# Mutating an antibody Fv against a ParE-like toxin

The target is a ParE-like toxin from a Cupriavidus toxin/antitoxin system.

Target sequence: MKLLWTPQALKQRIAIRSFIAQHDPIAAVRMERRLNEAAARLLHFPELGTASRCTGAREYVAHEHYRLIYEFNEGVIWIIGIAHTSRRSL

Starting Fv, numbered sequentially along each chain: VH: EVQLQQSGAEIVRSGASVKLSCAASGFTYGNAYIHWVKQRPEQGLEWIGWIYAYNGRTAYAPKFQGKATMTADTSSNTAYLQLSRLTSEDTAVYFCNGDPIWFMPSAPSYWGQGTTLTVSS VL: DVLMTQTPLSLPVSLGDQASISCRSSQSLVNDNGENLLEWYLQKPGQSPKLLIYKASNRASGVPDRFSGSGSGTDFTLKISRVEAEDLGVYYCFQMYELPLTFGGGTKLEIK

The predicted pose of the binder on its target:
């Protein structure tokens, strides 16, 4: 089982950390850890996220404000984005 | 500022093919589903399909399988819709729509201005 | 395919009236997270569609609070509390639950 981050998902991870750190650097580090722990949980339970009937991508609630958007095929998890819980879903 | 700029109006003969474009500025297509939508004169909206530009995956409405081919070029940040074997039924305005995976508490949905395609006999 | 049925097809109003537009789907649009994958769009003459409401009830950025969406499952409603001239055009519901994605037939909001 492998877990990989797309370049765009990595950019979003950096942007979230930077955004939080402007107001609370400790909270930024804590959020980074929560997102990493959520990703690690998907390694054990890759089907925890809700699957989209339209794209096949899954959404996993990593935090009250953030979902990991990922694809799971043939033992590989690709984190393709981090979405805010209040945004549109596809 | 995000903009989707579509290619200009086209007049094309029946039986030919055409390739329409949708270029983004202000966001990267690699993190978005790009939708194409058809609207015939005085008619409603029809969903053609989506393409995910990062990996080239597509989904098409059954009506457009074999008619429409969606591609994307991440280096130019441009999505394309090719329509083949054109008939009068293909005369319409074609819109592109960018649907990014978004981490801010907002609901971005970006639309191009539309491209008018006229198919002549 | 999920059939989306809008009523009425045409809705004549006076400025300042409340307007109500109905959308019914041929199957439930609720995902495993309990979210209704239904959107509302406004298309003004000569323009692209503009997102108003997503997930049945959430206003998109920049949309005035006189617009509200409600409903769940198969029955959805868009309400405009006080119609302004800029609200005139054709309203579409759009389901994002199942392929192919489908629009309703549209409701034309116009001055009587």
């Amino acid at each position: 089982m492998k877990l990989l981050w797309t370049p765009q998902a990595l950019k979003q991870r950096i942007a979230i950390r930077s955004f939080i750190a402007q107001h609370d650097p400790i909270a930024a580090v804590r959020m980074e850890r929560r997102l990493n722990e959520a990703a690690a949980r998907l390694l054990h339970f890759p089907e925890l996220g809700t699957a989209s009937r339209c794209t096949g991508a899954r959404e996993y609630v990593a935090h009250e404000h953030y979902r990991l958007i990922y694809e799971f095929n043939e033992g590989v998890i690709w984190i393709i984005g981090i979405a805010h819980t209040s945004r549109r879903s596809l | 500022e995000v903009q989707l700029q579509q290619s200009g109006a086209e007049i094309v003969r029946s039986g030919a093919s055409v390739k329409l474009s949708c270029a983004a500025s202000g966001f990267t297509y690699g993190n978005a589903y790009i939708h194409w939508v058809k609207q015939r004169p005085e008619q409603g909206l029809e969903w053609i399909g989506w393409i995910y530009a990062y990996n080239g995956r597509t989904a098409y409405a059954p009506k457009f399988q074999g008619k429409a081919t969606m591609t994307a070029d991440t280096s130019s940040n441009t999505a394309y819709l090719q329509l083949s074997r054109l008939t009068s039924e293909d005369t319409a305005v074609y819109f592109c729509n960018g649907d990014p995976i978004w981490f801010m508490p907002s609901a971005p949905s970006y639309w191009g201005q539309g491209t008018t395609l006229t198919v002549s006999s | 395919d999920v059939l989306m049925t809008q009523t009425p097809l045409s809705l004549p109003v006076s400025l300042g009236d409340q307007a109500s537009i109905s959308c019914r789907s041929s199957q439930s649009l609720v995902n495993d997270n309990g979210e209704n994958l239904l959107e509302w769009y406004l298309q003004k003459p000569g323009q692209s569609p503009k997102l108003l409401i997503y997930k049945a009830s959430n206003r998109a950025s920049g949309v005035p609070d006189r617009f509200s969406g409600s409903g769940s499952g198969t029955d959805f409603t868009l309400k405009i509390s006080r119609v302004e001239a800029e609200d005139l055009g054709v309203y579409y519901c759009f389901q994002m639950y199942e392929l192919p994605l489908t629009f309703g037939g549209g409701t034309k909001l116009e001055i009587k």

All structures here are computer models, and the binding effects are predicted from them rather than measured.

## VL N33Y

VL N33 hydrogen-bonds to target T50. What happens to binding if we go with tyrosine?

Prediction: It is roughly unchanged, so the incumbent stays. The tyrosine lies against target T50, V61 and R67 and bonds to E59's backbone, perhaps just compensating for the lost hydrogen bond.

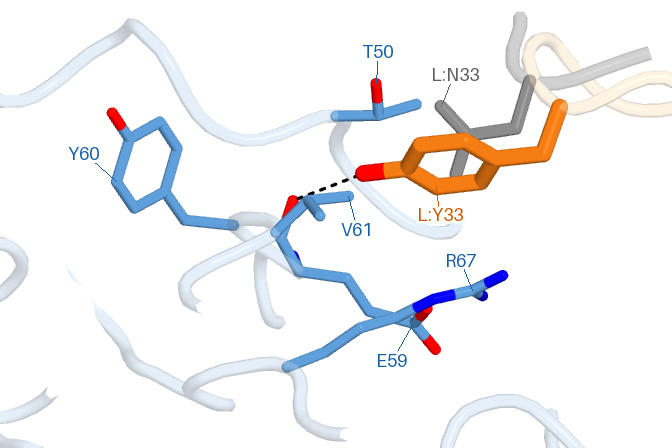
VL N33Y, old side chain gray and new orange, with target T50, E59, V61 and R67 in blue. These views use one predicted model apiece and draw its polar contacts as dashes; the text follows the consensus of the predictions, so the two can differ.

## VL L37F

VL L37 grazes target S89. Does phenylalanine reduce the binder's hold?

Prediction: No, the hold is about the same, and leucine stays. The ring reaches target L90, a contact that apparently adds little.

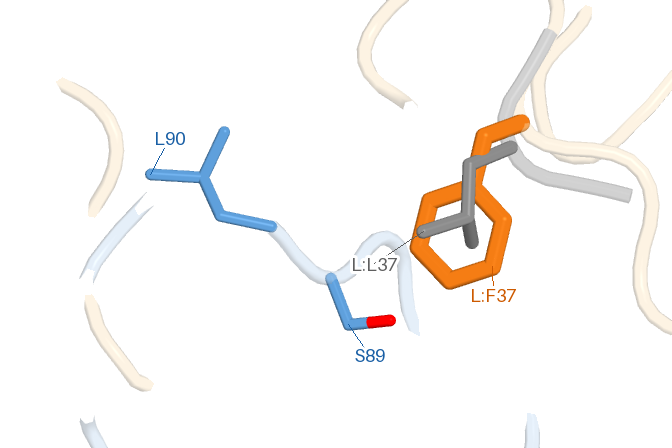
VL L37F with target S89 and L90.

## VH R57K

VH R57 bonds to target T55's backbone and forms a salt bridge with E71. Does the lysine variant gain or lose affinity?

Prediction: Neither, so arginine stays. Lysine keeps the backbone bond without the salt bridge, suggesting that this charge pair is dispensable.

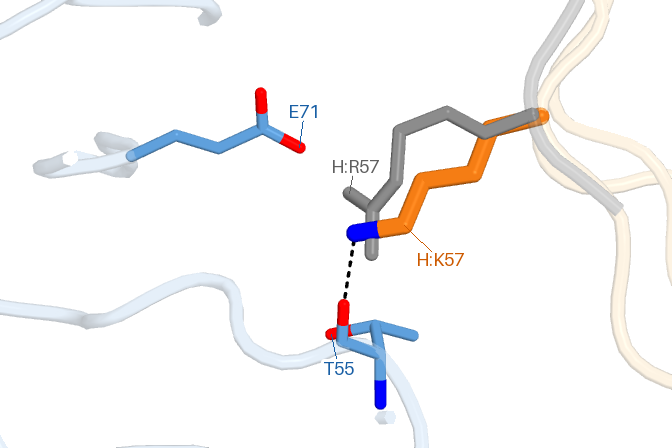
VH R57K with target T55 and E71.

## VH R57S with VL E35K, L37P and L101A

VH R57 engages target T55 and E71. VL E35 pairs with target R67 near E59, VL L37 brushes target S89, and VL L101 meets target C54. Do these mutations favour binding or disfavour it?

Prediction: They strongly disfavour it and are dropped. The variant cannot be placed reliably on the target, so no contacts explain the loss.

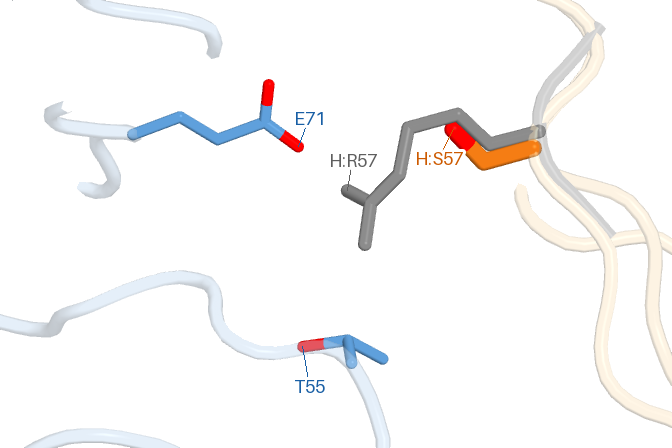
VH R57S, laid onto the incumbent's pose, with target T55 and E71.

## VH Y52D, D99H and A107D with VL Y54F

VH Y52 touches target I80. Target R88 pairs with VH D99 and touches VH A107, while VL Y54 lines target S86–R88. Is binding up, down or flat with these mutations?

Prediction: Down, and the incumbent stays. VH D99's salt bridge and VL Y54's bond to target S86's backbone disappear, and VH D52 sits near the like-charged target E71. Together these may outweigh VH D107's new bond to target R88's backbone.

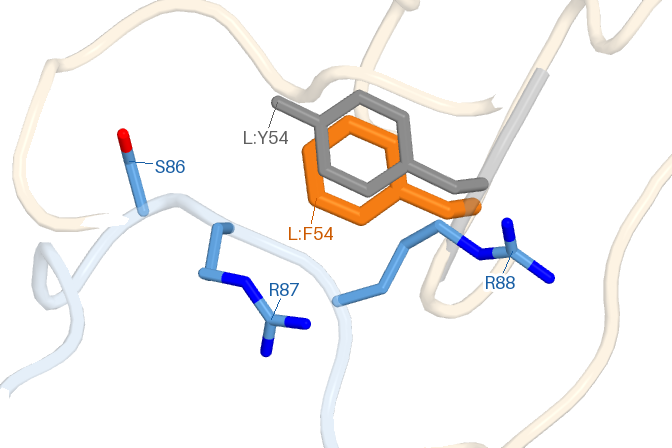
VL Y54F with target S86, R87 and R88.

## VL E39R

VL E39 forms a salt bridge with target R88. What happens to binding if we reverse its charge?

Prediction: It weakens, so glutamate stays. The arginine finds no stable contact, and target R88 also loses its bonds to VH D99 and VL Y41. A positive charge probably disrupts this acidic pocket.

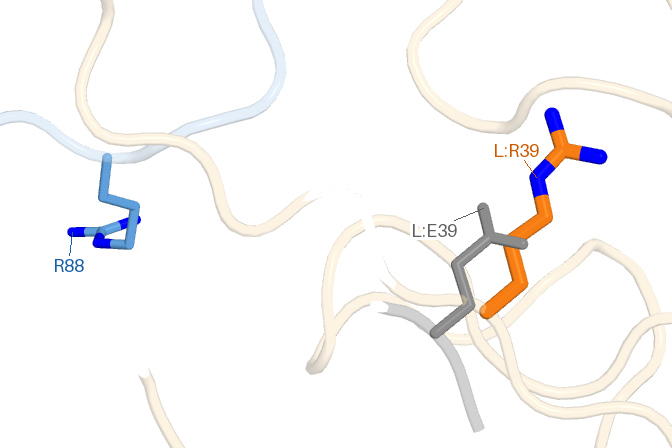
VL E39R with target R88.

## VH Y54K

VH Y54 rests on target T6 and P7. Does lysine reduce the hold?

Prediction: Yes, greatly, so tyrosine stays. Lysine keeps only the contact with target T6. A flexible, charged chain may replace a ring poorly here, though the small contact change hardly explains so large a loss.

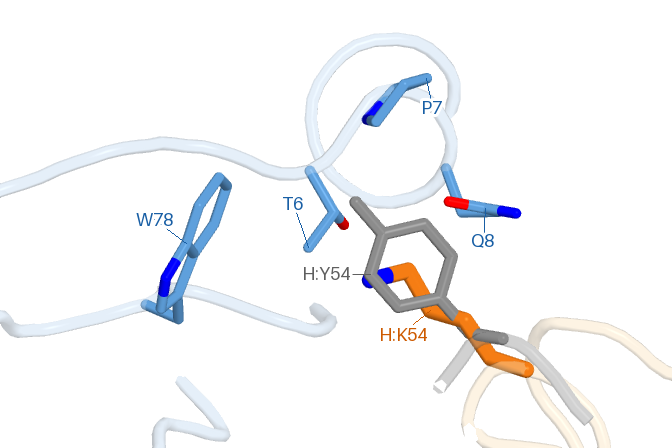
VH Y54K with target T6, P7, Q8 and W78.

## VH G30M

VH G30 only skims target Q8. Does the methionine variant gain or lose affinity?

Prediction: It gains affinity and becomes the incumbent. Methionine also only skims target Q8. Elsewhere, VL M96 reaches target R88 and VH Y54 leaves target P7. These contacts offer no clear explanation.

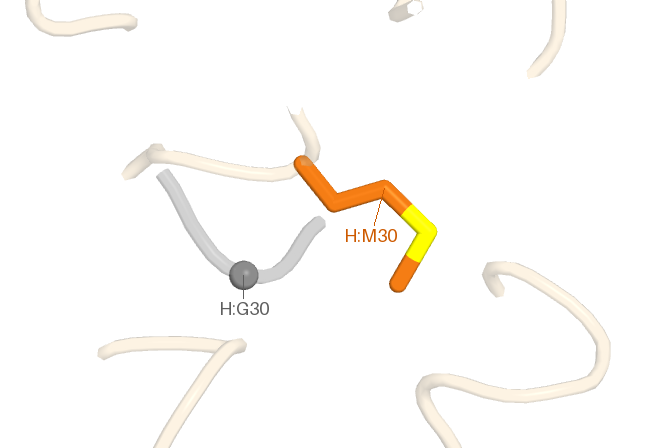
VH G30M, with no target residue close enough to draw.

## VH W50L and D99T with VL Y54W and L99T

VH W50 bonds to target C54's backbone and touches T55, and VH D99 pairs with target R88. VL Y54 lines target S86–R88, and VL L99 touches target C54. Do these mutations favour binding or disfavour it?

Prediction: They strongly disfavour it and are discarded. Bonds to the target's C54 and S86 backbone vanish, and VH T99 offers target R88 a hydrogen bond instead of a salt bridge. Any of these could contribute.

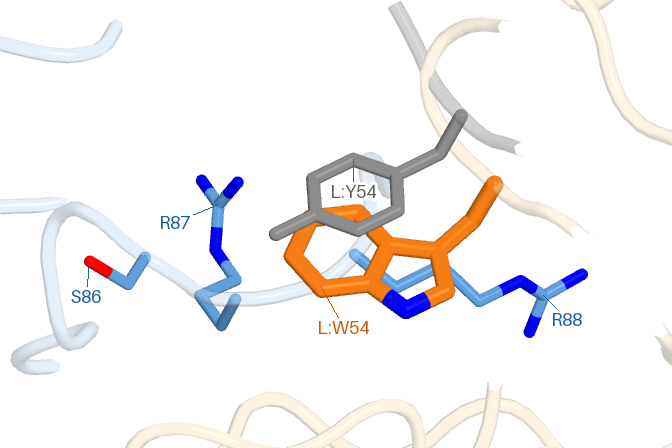
VL Y54W with target S86, R87 and R88.

## VL D32E

VL D32 has marginal contact with target T50. Is binding up, down or flat with glutamate?

Prediction: Flat, so aspartate stays. The longer side chain settles against target T50, apparently to little benefit.

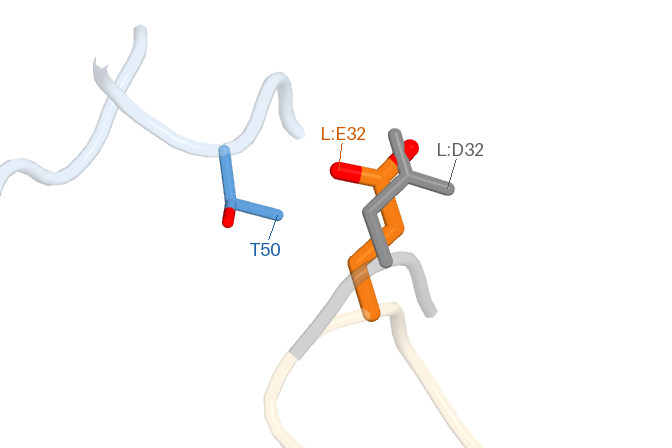
VL D32E with target T50.

## VH N31Q and P100G with VL L37V and L99I

VH N31 touches target Q8 and bonds to I80's backbone, while VH P100's backbone bonds to target R87. VL L37 grazes target S89, and VL L99 touches target C54. What happens to binding with these mutations?

Prediction: It weakens, and the incumbent stays. Both hydrogen bonds go, and VH I101 loses its bond to target Q12 and contact with I69. The mutated VL positions keep their contacts, making the VH mutations likelier causes, though neither is isolated.

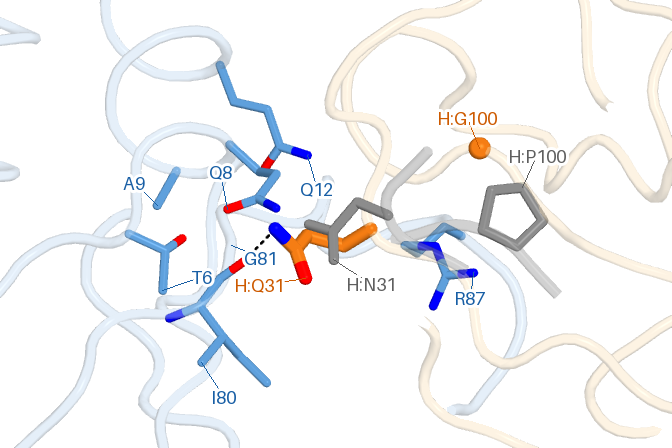
VH N31Q and P100G with target Q8, Q12, I80 and R87.

## VH P100V

VH P100 meets target R87 through a backbone hydrogen bond. Does valine reduce the hold?

Prediction: No, the hold becomes firmer, and valine is carried forward. That bond is lost, as is VL Y41's to target R88, while VH N55 gains one to target E71. The contacts leave the gain unexplained, but valine may suit the loop's shape better.

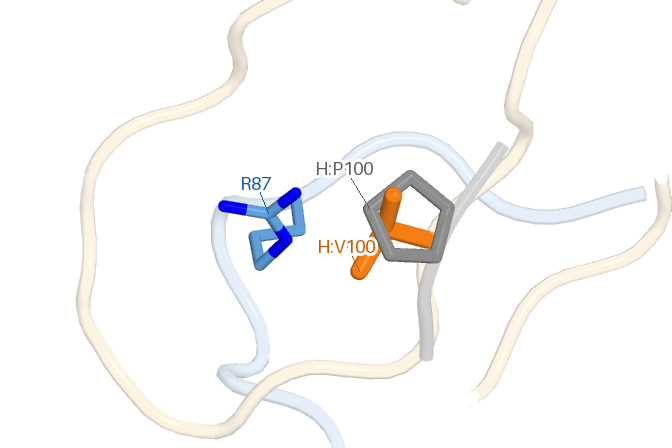
VH P100V with target R87.

## VL D32E alongside VH V100

VL D32 still just brushes target T50. Does glutamate gain or lose affinity in this incumbent?

Prediction: Neither, and it is set aside again. Closer contact with target T50 and a bond from VL K55 to target R87's backbone seem to matter little.

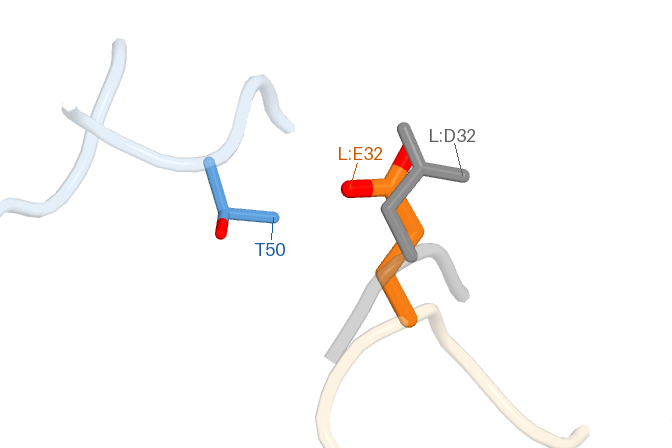
VL D32E with target T50.

## VH S106D

VH S106 lightly touches target R87. Does aspartate favour binding or disfavour it?

Prediction: Neither, it seems, so the incumbent stays. Despite its complementary charge, aspartate forms no salt bridge with target R87.

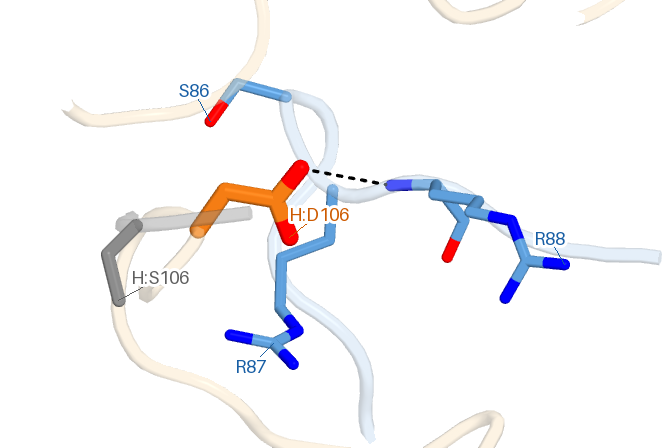
VH S106D with target S86, R87 and R88.

## VH Y52F, A53L and S106D with VL L101P

VH Y52 rests on target I80, VH A53 has no consistent contact, VH S106 grazes target R87, and VL L101 touches target C54. Is binding up, down or flat with these mutations?

Prediction: Up, and all four are kept. VH D106 now makes a salt bridge and a backbone hydrogen bond with target R87. VH F52 and VL P101 preserve the old contacts, and VH L53 adds none. Elsewhere, VH Y29 and N31 gain bonds to target Q12 and T6, respectively. Since VH S106D alone changes little, its companions may help position the loops.

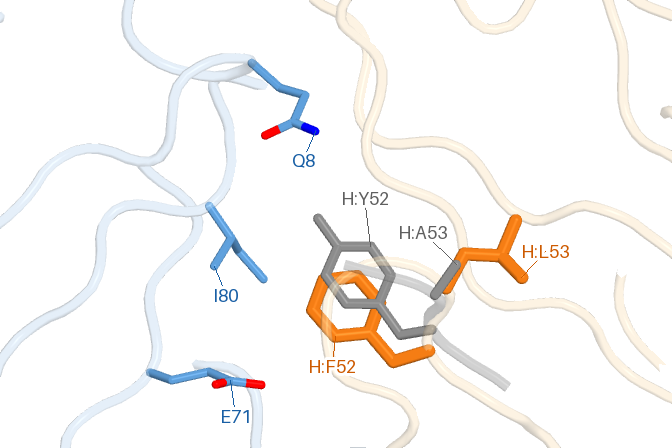
VH Y52F and A53L with target Q8, E71 and I80.

## VH N31S and I101Q with VL K55E and M96W

VH N31 engages target T6, Q8 and I80, and VH I101 nestles among target I69, I80, G81 and L90. VL K55 bonds to the target's T85 and R87 backbone, and VL M96 touches target C54. What happens to binding with these mutations?

Prediction: It gets much weaker, and the incumbent stays. VH Q101 merely grazes target R87, and VH S31 keeps only the bond to target I80. VL E55 and W96 bond to target S89 and L90, respectively. Lost hydrophobic packing is a plausible cause, but it is not tested alone.

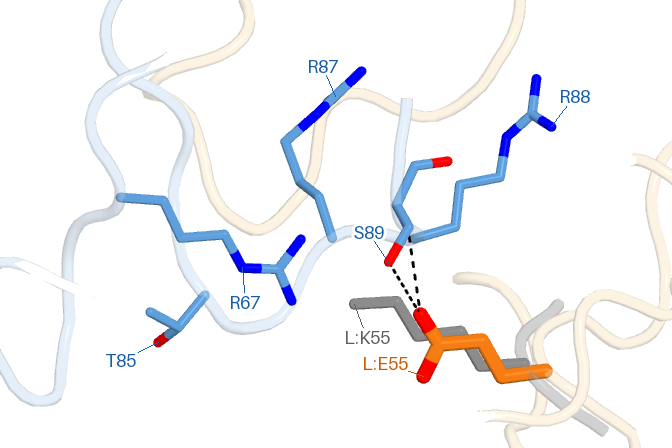
VL K55E with target R67, T85, R87, R88 and S89.

## What the predictions favour

The best design carries VH G30M, Y52F, A53L, P100V and S106D with VL L101P, and is predicted to bind far better than the start.

Its sequence: VH: EVQLQQSGAEIVRSGASVKLSCAASGFTYMNAYIHWVKQRPEQGLEWIGWIFLYNGRTAYAPKFQGKATMTADTSSNTAYLQLSRLTSEDTAVYFCNGDVIWFMPDAPSYWGQGTTLTVSS VL: DVLMTQTPLSLPVSLGDQASISCRSSQSLVNDNGENLLEWYLQKPGQSPKLLIYKASNRASGVPDRFSGSGSGTDFTLKISRVEAEDLGVYYCFQMYELPPTFGGGTKLEIK

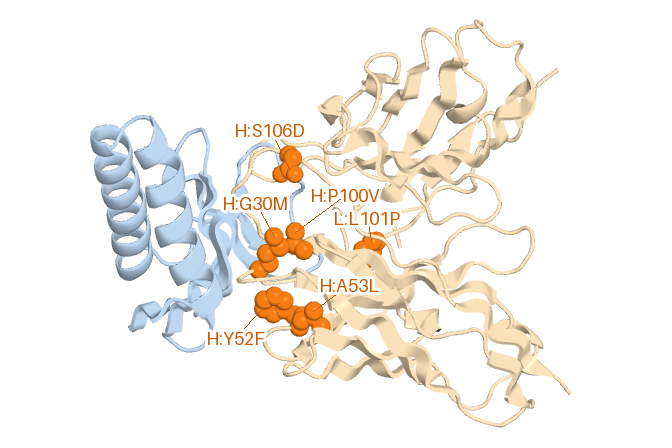
The whole complex, target pale blue and binder pale orange, with mutated side chains as orange spheres.

The predictions favour acidic partners for the target's arginine-bearing tail: VH D99 and VL E39 for target R88, and VH D106, with its companion mutations, for target R87. They also favour hydrophobic or aromatic side chains, with VH I101 and F52 on target I80 and VH Y54 by target T6. Hydrogen bonds to the target backbone from VH N31, VH W50 and VL Y54 appear worth keeping, although these positions, like VH D99 and I101, are only mutated in groups.

Positions with little direct contact matter too, as the models prefer methionine at VH 30 and valine at VH 100. Larger side chains at VL 32, 33 and 37 bring no predicted gain. The clearest thing to avoid is a basic residue in place of VL E39 or VH Y54.